The target is the lysozyme inhibitor LprI-like N-terminal domain-containing protein from Pseudomonas.

Target sequence: MQTIKPFLLATALCSLSLGANAADEAYSATYGSCMDASQGVTAKMLDCIAAETKLQDARLNREYQAAMQAQKAWQPQLRAVQRHWIKYRDADCAFVGSLTGGSIDSLNRASCYLEKTAQRADELARLGPQDR

Starting minibinder: DEIVKIVKKIVKVIRKAAKKPNTEKIRKKTAKKLKKLGKKLKKVNPKAGKRFLKNIDDLVKMPRHISRRFLRMLLRYLFGVPKEVVDKVFAGE

The two are predicted to dock like this:
């Protein structure tokens, strides 16, 4: 009885997580519901993006540390690349968030930061342990 | 059905404009096309149409590289286009 429940629960959780966040972005289910509740109010949308960005920043840091451990021979190069990437993300997102002069600039800036952070975490994951 | 066609045309106009020089003349021409489509959208979905029309001046200034993800976010959450419609608009991409 106990062995069947853990297996079914784990399978259901994986399916629900993949289904709920199965957009190519892999954002949390909370992001989608938060954005729906925002009703197109920019300040509320920015709060939802900021909350997801916290999660993706944490994931980026975890994947960076895992990649550093997996790539010990290349740590100085990976650290240098990551420093350049951080500067690129910040500069590029500031640029795209300045192009209209309207409120959509803040959404563009915040969404750019979230998207690049999540994508970089995926890239670093591929440098980490192969059997995770 | 009709809302999917209108939104597909909106996306097509935005993407075509993004490939052109970002001049005032091109932005004005794009805005005229988007205003016509926004009025059609307003007839079939007043909430989405009103929100879309408010944002046209910003949309025509967007950078040349508008990601699919950002465009989906705008349609779904800023304009309030129903999720089913947005999914159908980008089906096959």
């Amino acid at each position: 009885m106990q062995t069947i429940k853990p297996f079914l629960l784990a399978t259901a959780l994986c399916s629900l997580s993949l289904g709920a966040n199965a957009a190519d972005e892999a954002y949390s289910a909370t992001y989608g519901s938060c954005m729906d509740a925002s009703q197109g109010v920019t300040a509320k949308m920015l709060d939802c993006i900021a909350a997801e960005t916290k999660l993706q920043d944490a994931r980026l840091n975890r994947e960076y540390q895992a990649a550093m451990q997996a790539q010990k021979a290349w740590q100085p190069q990976l650290r240098a690349v990551q420093r350049h990437w951080i500067k690129y993300r910040d500069a590029d997102c500031a640029f795209v968030g300045s192009l209209t002069g309207g409120s959509i600039d803040s959404l563009n800036r915040a969404s750019c930061y979230l998207e690049k952070t999540a994508q970089r975490a995926d890239e670093l994951a591929r440098l980490g342990p192969q059997d995770r | 059905d009709e809302i999917v066609k209108i939104v597909k045309k909106i996306v097509k106009v935005i993407r075509k404009a993004a490939k052109k020089p970002n001049t005032e003349k091109i932005r004005k021409k794009t805005a005229k096309k988007l205003k016509k489509l926004g009025k059609k959208l307003k007839k079939v979905n007043p909430k989405a149409g009103k929100r879309f029309l408010k944002n046209i001046d910003d949309l025509v200034k967007m950078p040349r590289h508008i990601s699919r993800r950002f465009l989906r976010m705008l349609l779904r959450y800023l304009f309030g286009v129903p999720k089913e419609v947005v999914d159908k608009v980008f089906a096959g991409e």

Every effect described here rests on a score given to a predicted interface, so structures and outcomes alike are computed rather than measured.

## Trial 1: Phe70His

In the binder's fourth helix, Phe70 rests against the target's Leu107, Asn108 and Ser111. What does Phe70His do?

Predicted binding is stronger, and this design becomes the current lead. His70 hydrogen-bonds to Asn108 and Ser111, suggesting that a polar ring suits these polar neighbours.

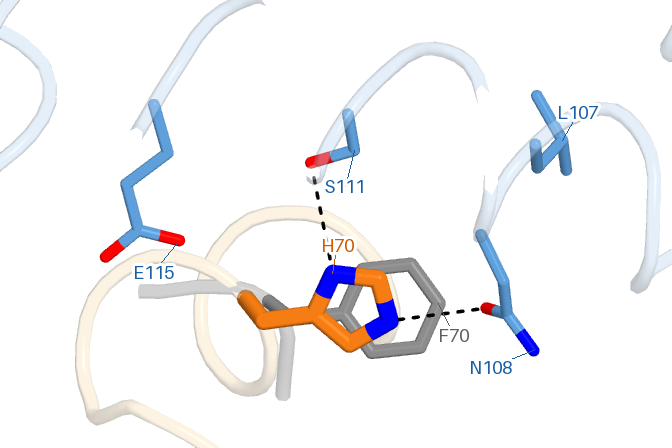
Phe70His, with the old side chain gray, the new one orange, and target residues Leu107, Asn108, Ser111 and Glu115 blue. In every panel, a dashed line is a polar contact in that particular model; the text goes by what most predictions agree on, which may be fewer bonds.

## Trial 2: Positions 47, 51 and 77

Binder Lys47 grazes target Gln39, and Arg51 hydrogen-bonds to that residue's backbone. Binder Tyr77 bonds to target Asp24 and lies against Met35 and Asp36. How do Lys47Tyr, Arg51Tyr and Tyr77Phe fare together?

Computed binding goes down, so the current lead stays. Tyr51 makes no lasting contact, and Phe77 keeps the packing but lacks the hydroxyl for Asp24. Either loss could contribute.

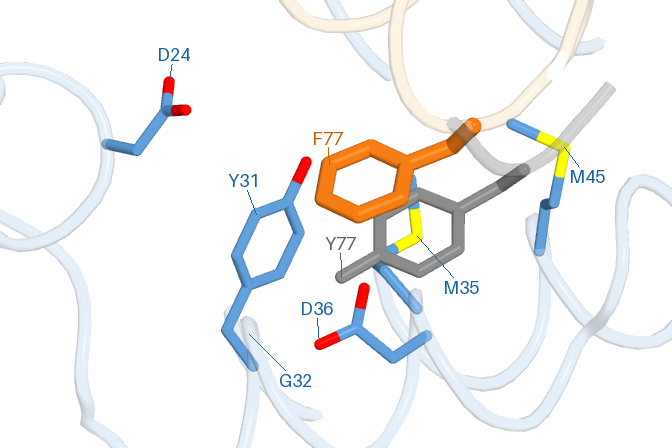
Tyr77Phe near target Asp24, Met35, Asp36 and Met45.

## Trial 3: Arg51Val

What happens when Arg51Val alone replaces the third-helix arginine that bonds to target Gln39?

The replacement is predicted to be tolerated, but brings no gain and is not kept. Val51 has no steady partner, so the bond appears dispensable.

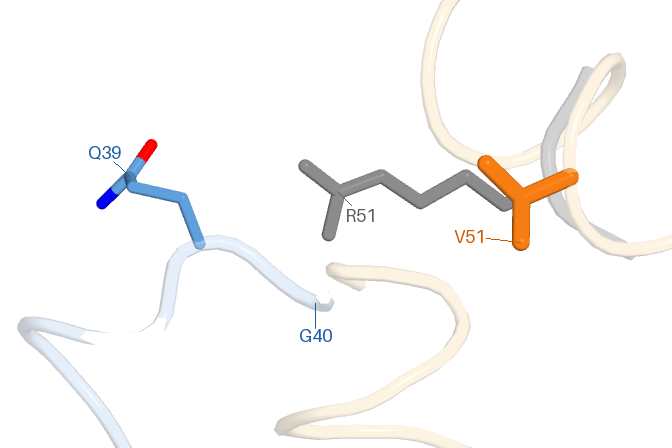
Arg51Val beside target Gln39 and Gly40.

## Trial 4: Arg76Glu

Arg76, in the binder's fourth helix, forms salt bridges with target Asp24 and Asp36. What follows when Arg76Glu reverses its charge?

Predicted binding is about the same, and the current lead stands. Glu76 puts a negative charge near Asp36, while binder Arg69 gains a bond to the backbone of target Glu25, which may compensate.

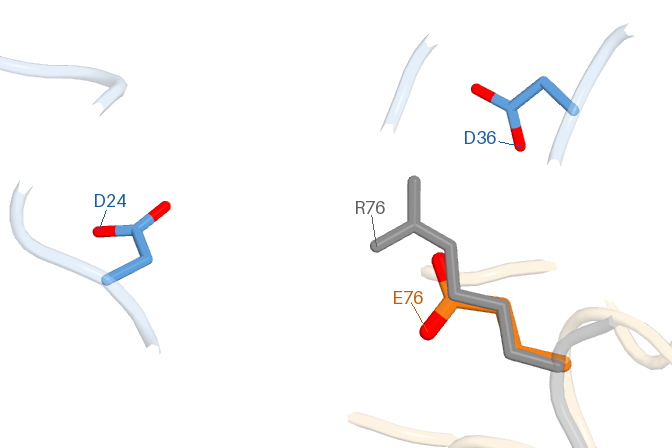
Arg76Glu with target Asp24 and Asp36.

## Trial 5: Positions 58, 67 and 72

Binder Asp58 touches target Thr100 and Ile104, Ser67 bonds to target Glu115, and Arg72 brushes target Asp24. What comes of Asp58Pro, Ser67Gly and Arg72Leu?

The modelled interface deteriorates, and the set is dropped. Leu72 meets target Ala23, but Pro58 retains only Thr100 and Gly67 loses the bond. Proline may also strain the third helix, though no single cause is isolated.

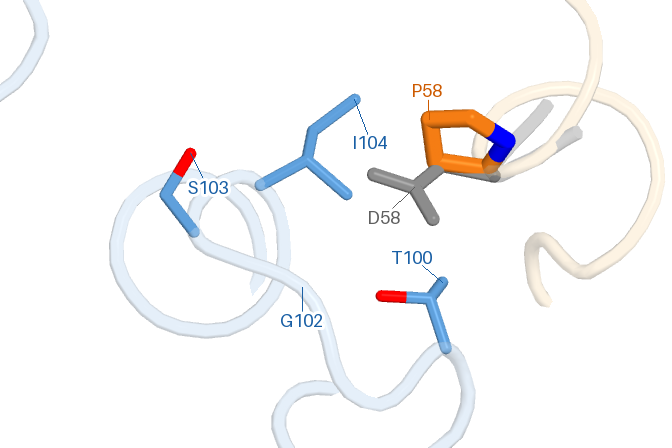
Asp58Pro near target Thr100 and Ile104.

## Trial 6: Positions 65, 66 and 78

The binder's loop residues His65 and Ile66 lack steady partners, while its Leu78 sits against target Met45, Ile104 and Leu107. What do His65Ala, Ile66Leu and Leu78Arg do?

The design is superior by the score, and all three replacements carry forward. Arg78 touches Met45 and Leu107 and hydrogen-bonds to target Thr42, Ser103 and the Gly40 backbone. Binder Arg64 also gains a salt bridge to target Asp92. Arginine's hydrocarbon stem and polar tip plausibly suit the mixed site at 78, although Ala65 and Leu66, still without partners, might help by shaping the loop.

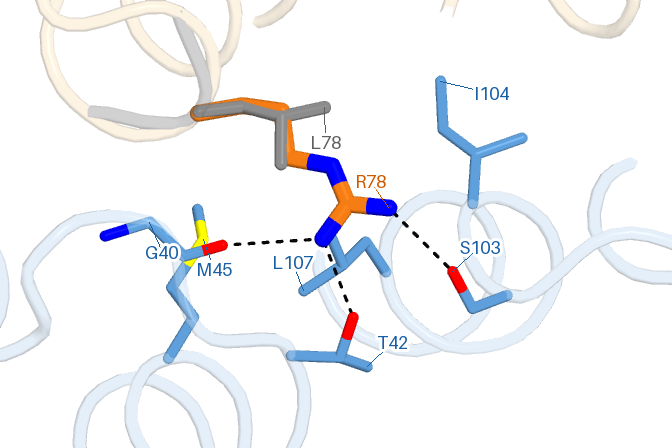
Leu78Arg among target Gly40, Thr42, Met45, Ser103 and Leu107.

## Trial 7: Positions 61, 70 and 73

Binder Lys61 bonds to the backbone of target Thr100, His70 bonds to target Asn108, and Met73 leans on target Met35. How does the design respond to Lys61Met, His70Asp and Met73His?

Predicted binding is far weaker, and none is kept. His73 bonds to target Tyr31, but Met61 loses its hydrogen bond, Asp70 disengages and binder Arg64 loses its salt bridge. Several losses probably add up.

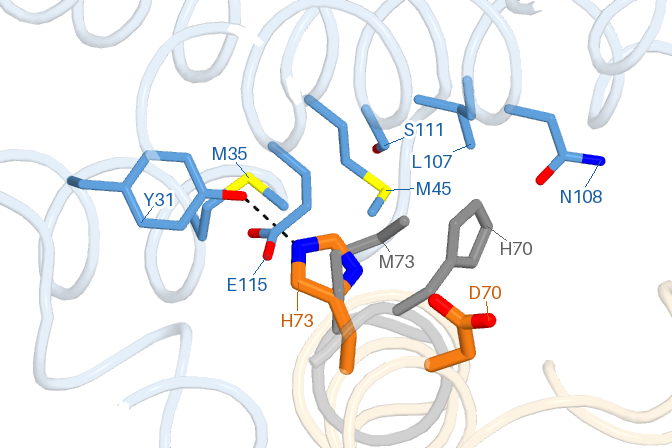
Met73His and His70Asp with target Tyr31, Met35 and Asn108.

## Trial 8: Arg69Asn

Binder Arg69, in the fourth helix, bonds to target Tyr27 and the Glu25 backbone and touches Glu115. Does Arg69Asn make a difference?

Computed binding hardly moves, so the current lead remains. Asn69 only skims Glu115, which suggests that the arginine's contacts add little overall.

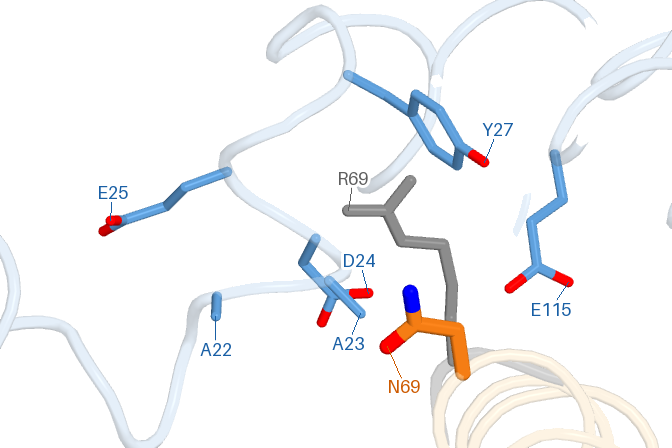
Arg69Asn near target Glu25, Tyr27 and Glu115.

## Trial 9: Positions 47, 51 and 77

Binder Lys47 and Arg51 lie by target Gln39, while Tyr77 covers target Met35 and Asp36 and shares a backbone hydrogen bond with Gly40. What about Lys47Ser, Arg51Asn and Tyr77Arg?

The combination is predicted to be very damaging and is discarded. Ser47 and Asn51 leave Gln39. Arg77 forms salt bridges with target Glu25 and Asp36 but loses the Gly40 bond. Since position 51 tolerated valine, removing the ring at 77 is a likely, though unproven, cause.

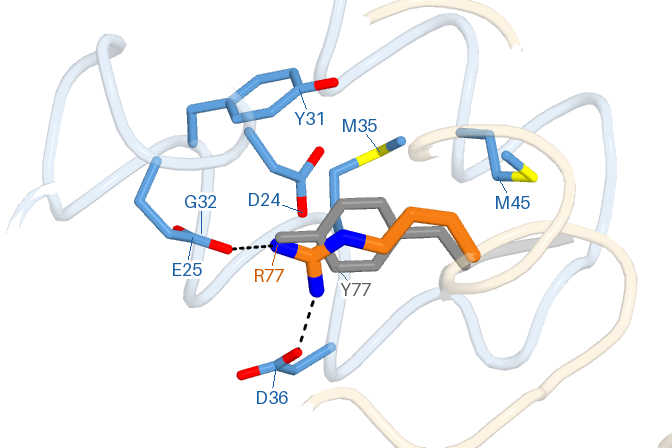
Tyr77Arg with target Glu25, Met35 and Asp36.

## Trial 10: Met62Ser

Met62, in the binder's loop, touches target Thr100. What is the effect of Met62Ser?

This design is inferior by the score, so methionine stays. Ser62 scarcely reaches the target, and binder Arg64 loses its hold on target Asp92 and Val96. A longer, nonpolar side chain may help seat the loop.

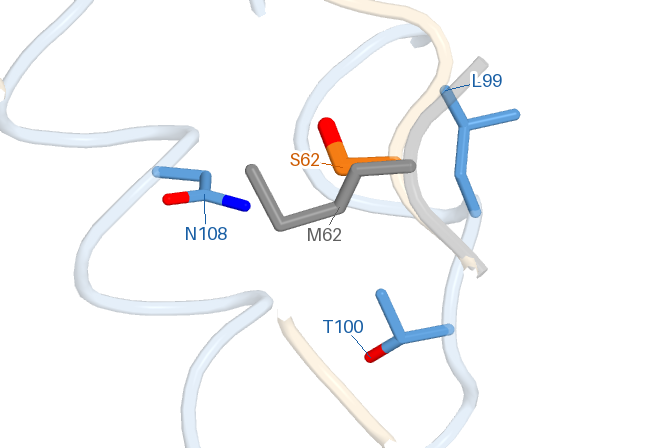
Met62Ser near target Leu99, Thr100 and Asn108.

## Trial 11: Arg78Asn

Binder Arg78 bonds to target Gly40, Thr42 and Ser103 while lying along Met45 and Leu107. How does Arg78Asn compare?

Predicted binding is weaker, and arginine is retained. Asn78 touches only Met45. Although polar, it seems too short to reach the same partners.

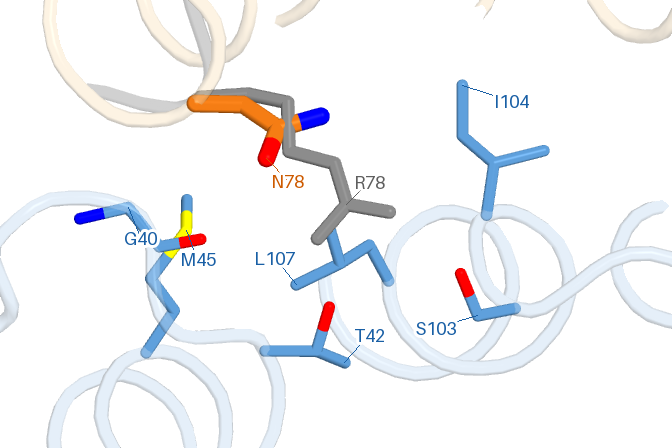
Arg78Asn among target Gly40, Thr42, Met45, Ser103 and Leu107.

## Trial 12: Ser67Thr

The binder's loop residue Ser67 hydrogen-bonds to target Glu115. What does Ser67Thr change?

The modelled interface improves, making this the current lead. Thr67 keeps the bond and also presses against Glu115, while binder Met62 adds contacts with target Leu99, Ile104 and Asn108. The extra methyl group may both add packing and steady the loop.

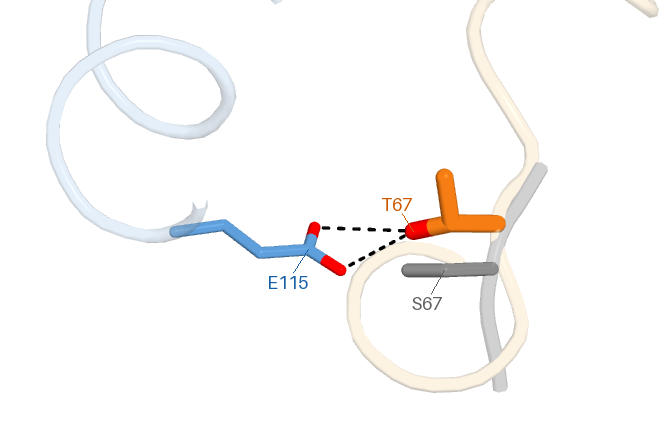
Ser67Thr beside target Glu115.

## Trial 13: Arg76Phe

Binder Arg76 now forms a salt bridge with target Asp36 alone. Where does Arg76Phe leave the design?

Computed binding goes down sharply, and the replacement is rejected. Phe76 only grazes Asp36, and binder Arg64 and Arg72 lose their salt bridges. Glutamate was tolerated here in an earlier lead, so lost positive charge is an incomplete explanation. A bulky nonpolar ring may fit this polar spot poorly.

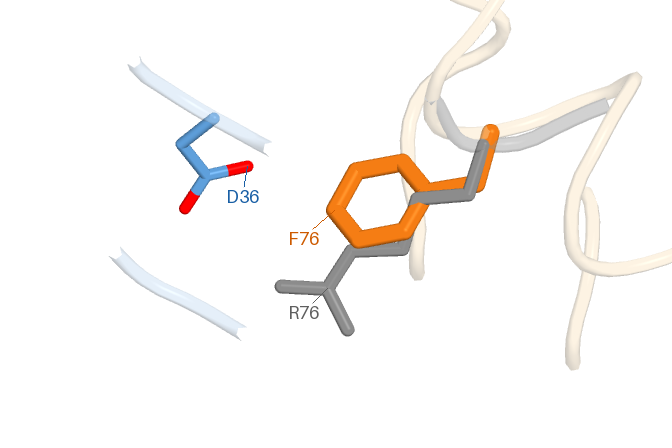
Arg76Phe beside target Asp36.

## Trial 14: Positions 47, 61 and 62

Binder Lys47 brushes target Gln39, Lys61 touches target Thr100, and Met62 nestles among target Leu99, Thr100, Ile104 and Asn108. What results from Lys47Leu, Lys61Glu and Met62Lys?

The design is far inferior by the score and is set aside. The binder shifts on the target, with Leu47 out of contact and Glu61 nearly so. Lys62 bonds to the Leu99 backbone but leaves Ile104 and Asn108. That lost packing may matter, though the replacements cannot be separated.

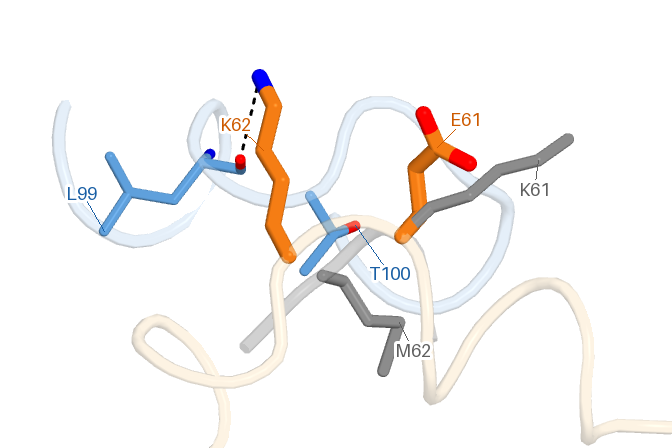
Met62Lys and Lys61Glu near target Leu99 and Thr100, with the old binder laid onto the new pose.

## Trial 15: Positions 51, 62 and 72

Binder Arg51 bonds to target Gln39, Met62 spans the target patch from Leu99 to Asn108, and Arg72 pairs with target Asp24. How do Arg51Met, Met62Ile and Arg72Gln perform?

The modelled interface deteriorates greatly, leaving the current lead in place. Met51 and Gln72 have no steady partners, Ile62 reaches only Leu99 and Thr100, and binder Arg64 loses its salt bridge. Isoleucine's shorter reach and the lost charge pairs could both contribute.

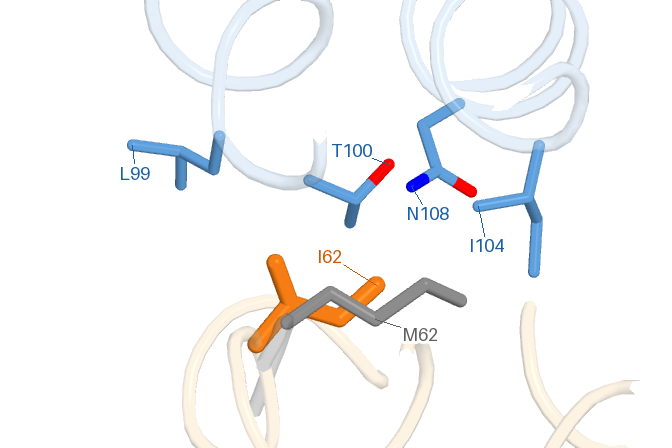
Met62Ile among target Leu99, Thr100, Ile104 and Asn108.

## Trial 16: Met62Arg

With binder Met62 still touching target Leu99, Thr100, Ile104 and Asn108, what does Met62Arg do alone?

Predicted binding is much weaker, and methionine stays. Arg62 contacts only Leu99, and binder His70 loses its bond to Asn108. Length alone appears insufficient, as this partly hydrophobic patch probably prefers an uncharged chain.

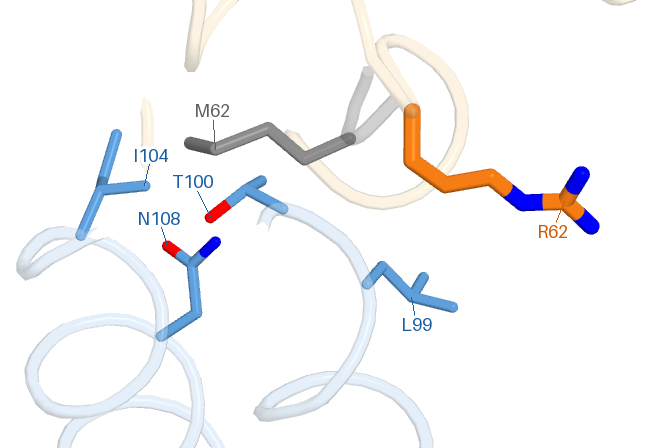
Met62Arg among target Leu99, Thr100, Ile104 and Asn108.

## What the predictions favor

The best design comes from trial 12 and is far superior to the start by the score. It carries His65Ala, Ile66Leu, Ser67Thr, Phe70His and Leu78Arg.

Final sequence: DEIVKIVKKIVKVIRKAAKKPNTEKIRKKTAKKLKKLGKKLKKVNPKAGKRFLKNIDDLVKMPRALTRRHLRMLLRYRFGVPKEVVDKVFAGE

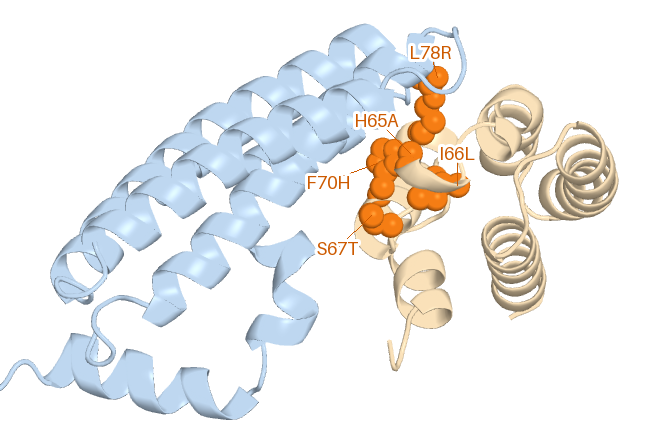
The final complex, with the target pale blue, the binder pale orange and side chains that differ from the start as orange spheres.

The binder's fourth helix and the loop before it carry most of the modelled interface. Single replacements give the clearest guidance. The predictions favor flexible, nonpolar methionine at 62, threonine at 67 against target Glu115, and a hydrogen-bonding ring at 70 for target Asn108 and Ser111. At 78 they favor arginine, long enough to lie on target Met45 and Leu107 while bonding to Gly40 and Thr42.

Combined replacements suggest, less firmly, keeping binder Met73 and Tyr77 over target Met35. The salt bridge from binder Arg64 to target Asp92 also looks worth preserving: it disappears in several inferior designs, although it is never tested directly. Binder positions 51 and 69 appear more forgiving.

The predictions argue against a small polar or charged residue at 62, a short polar one at 78, and phenylalanine at 76, where either charge is tolerated.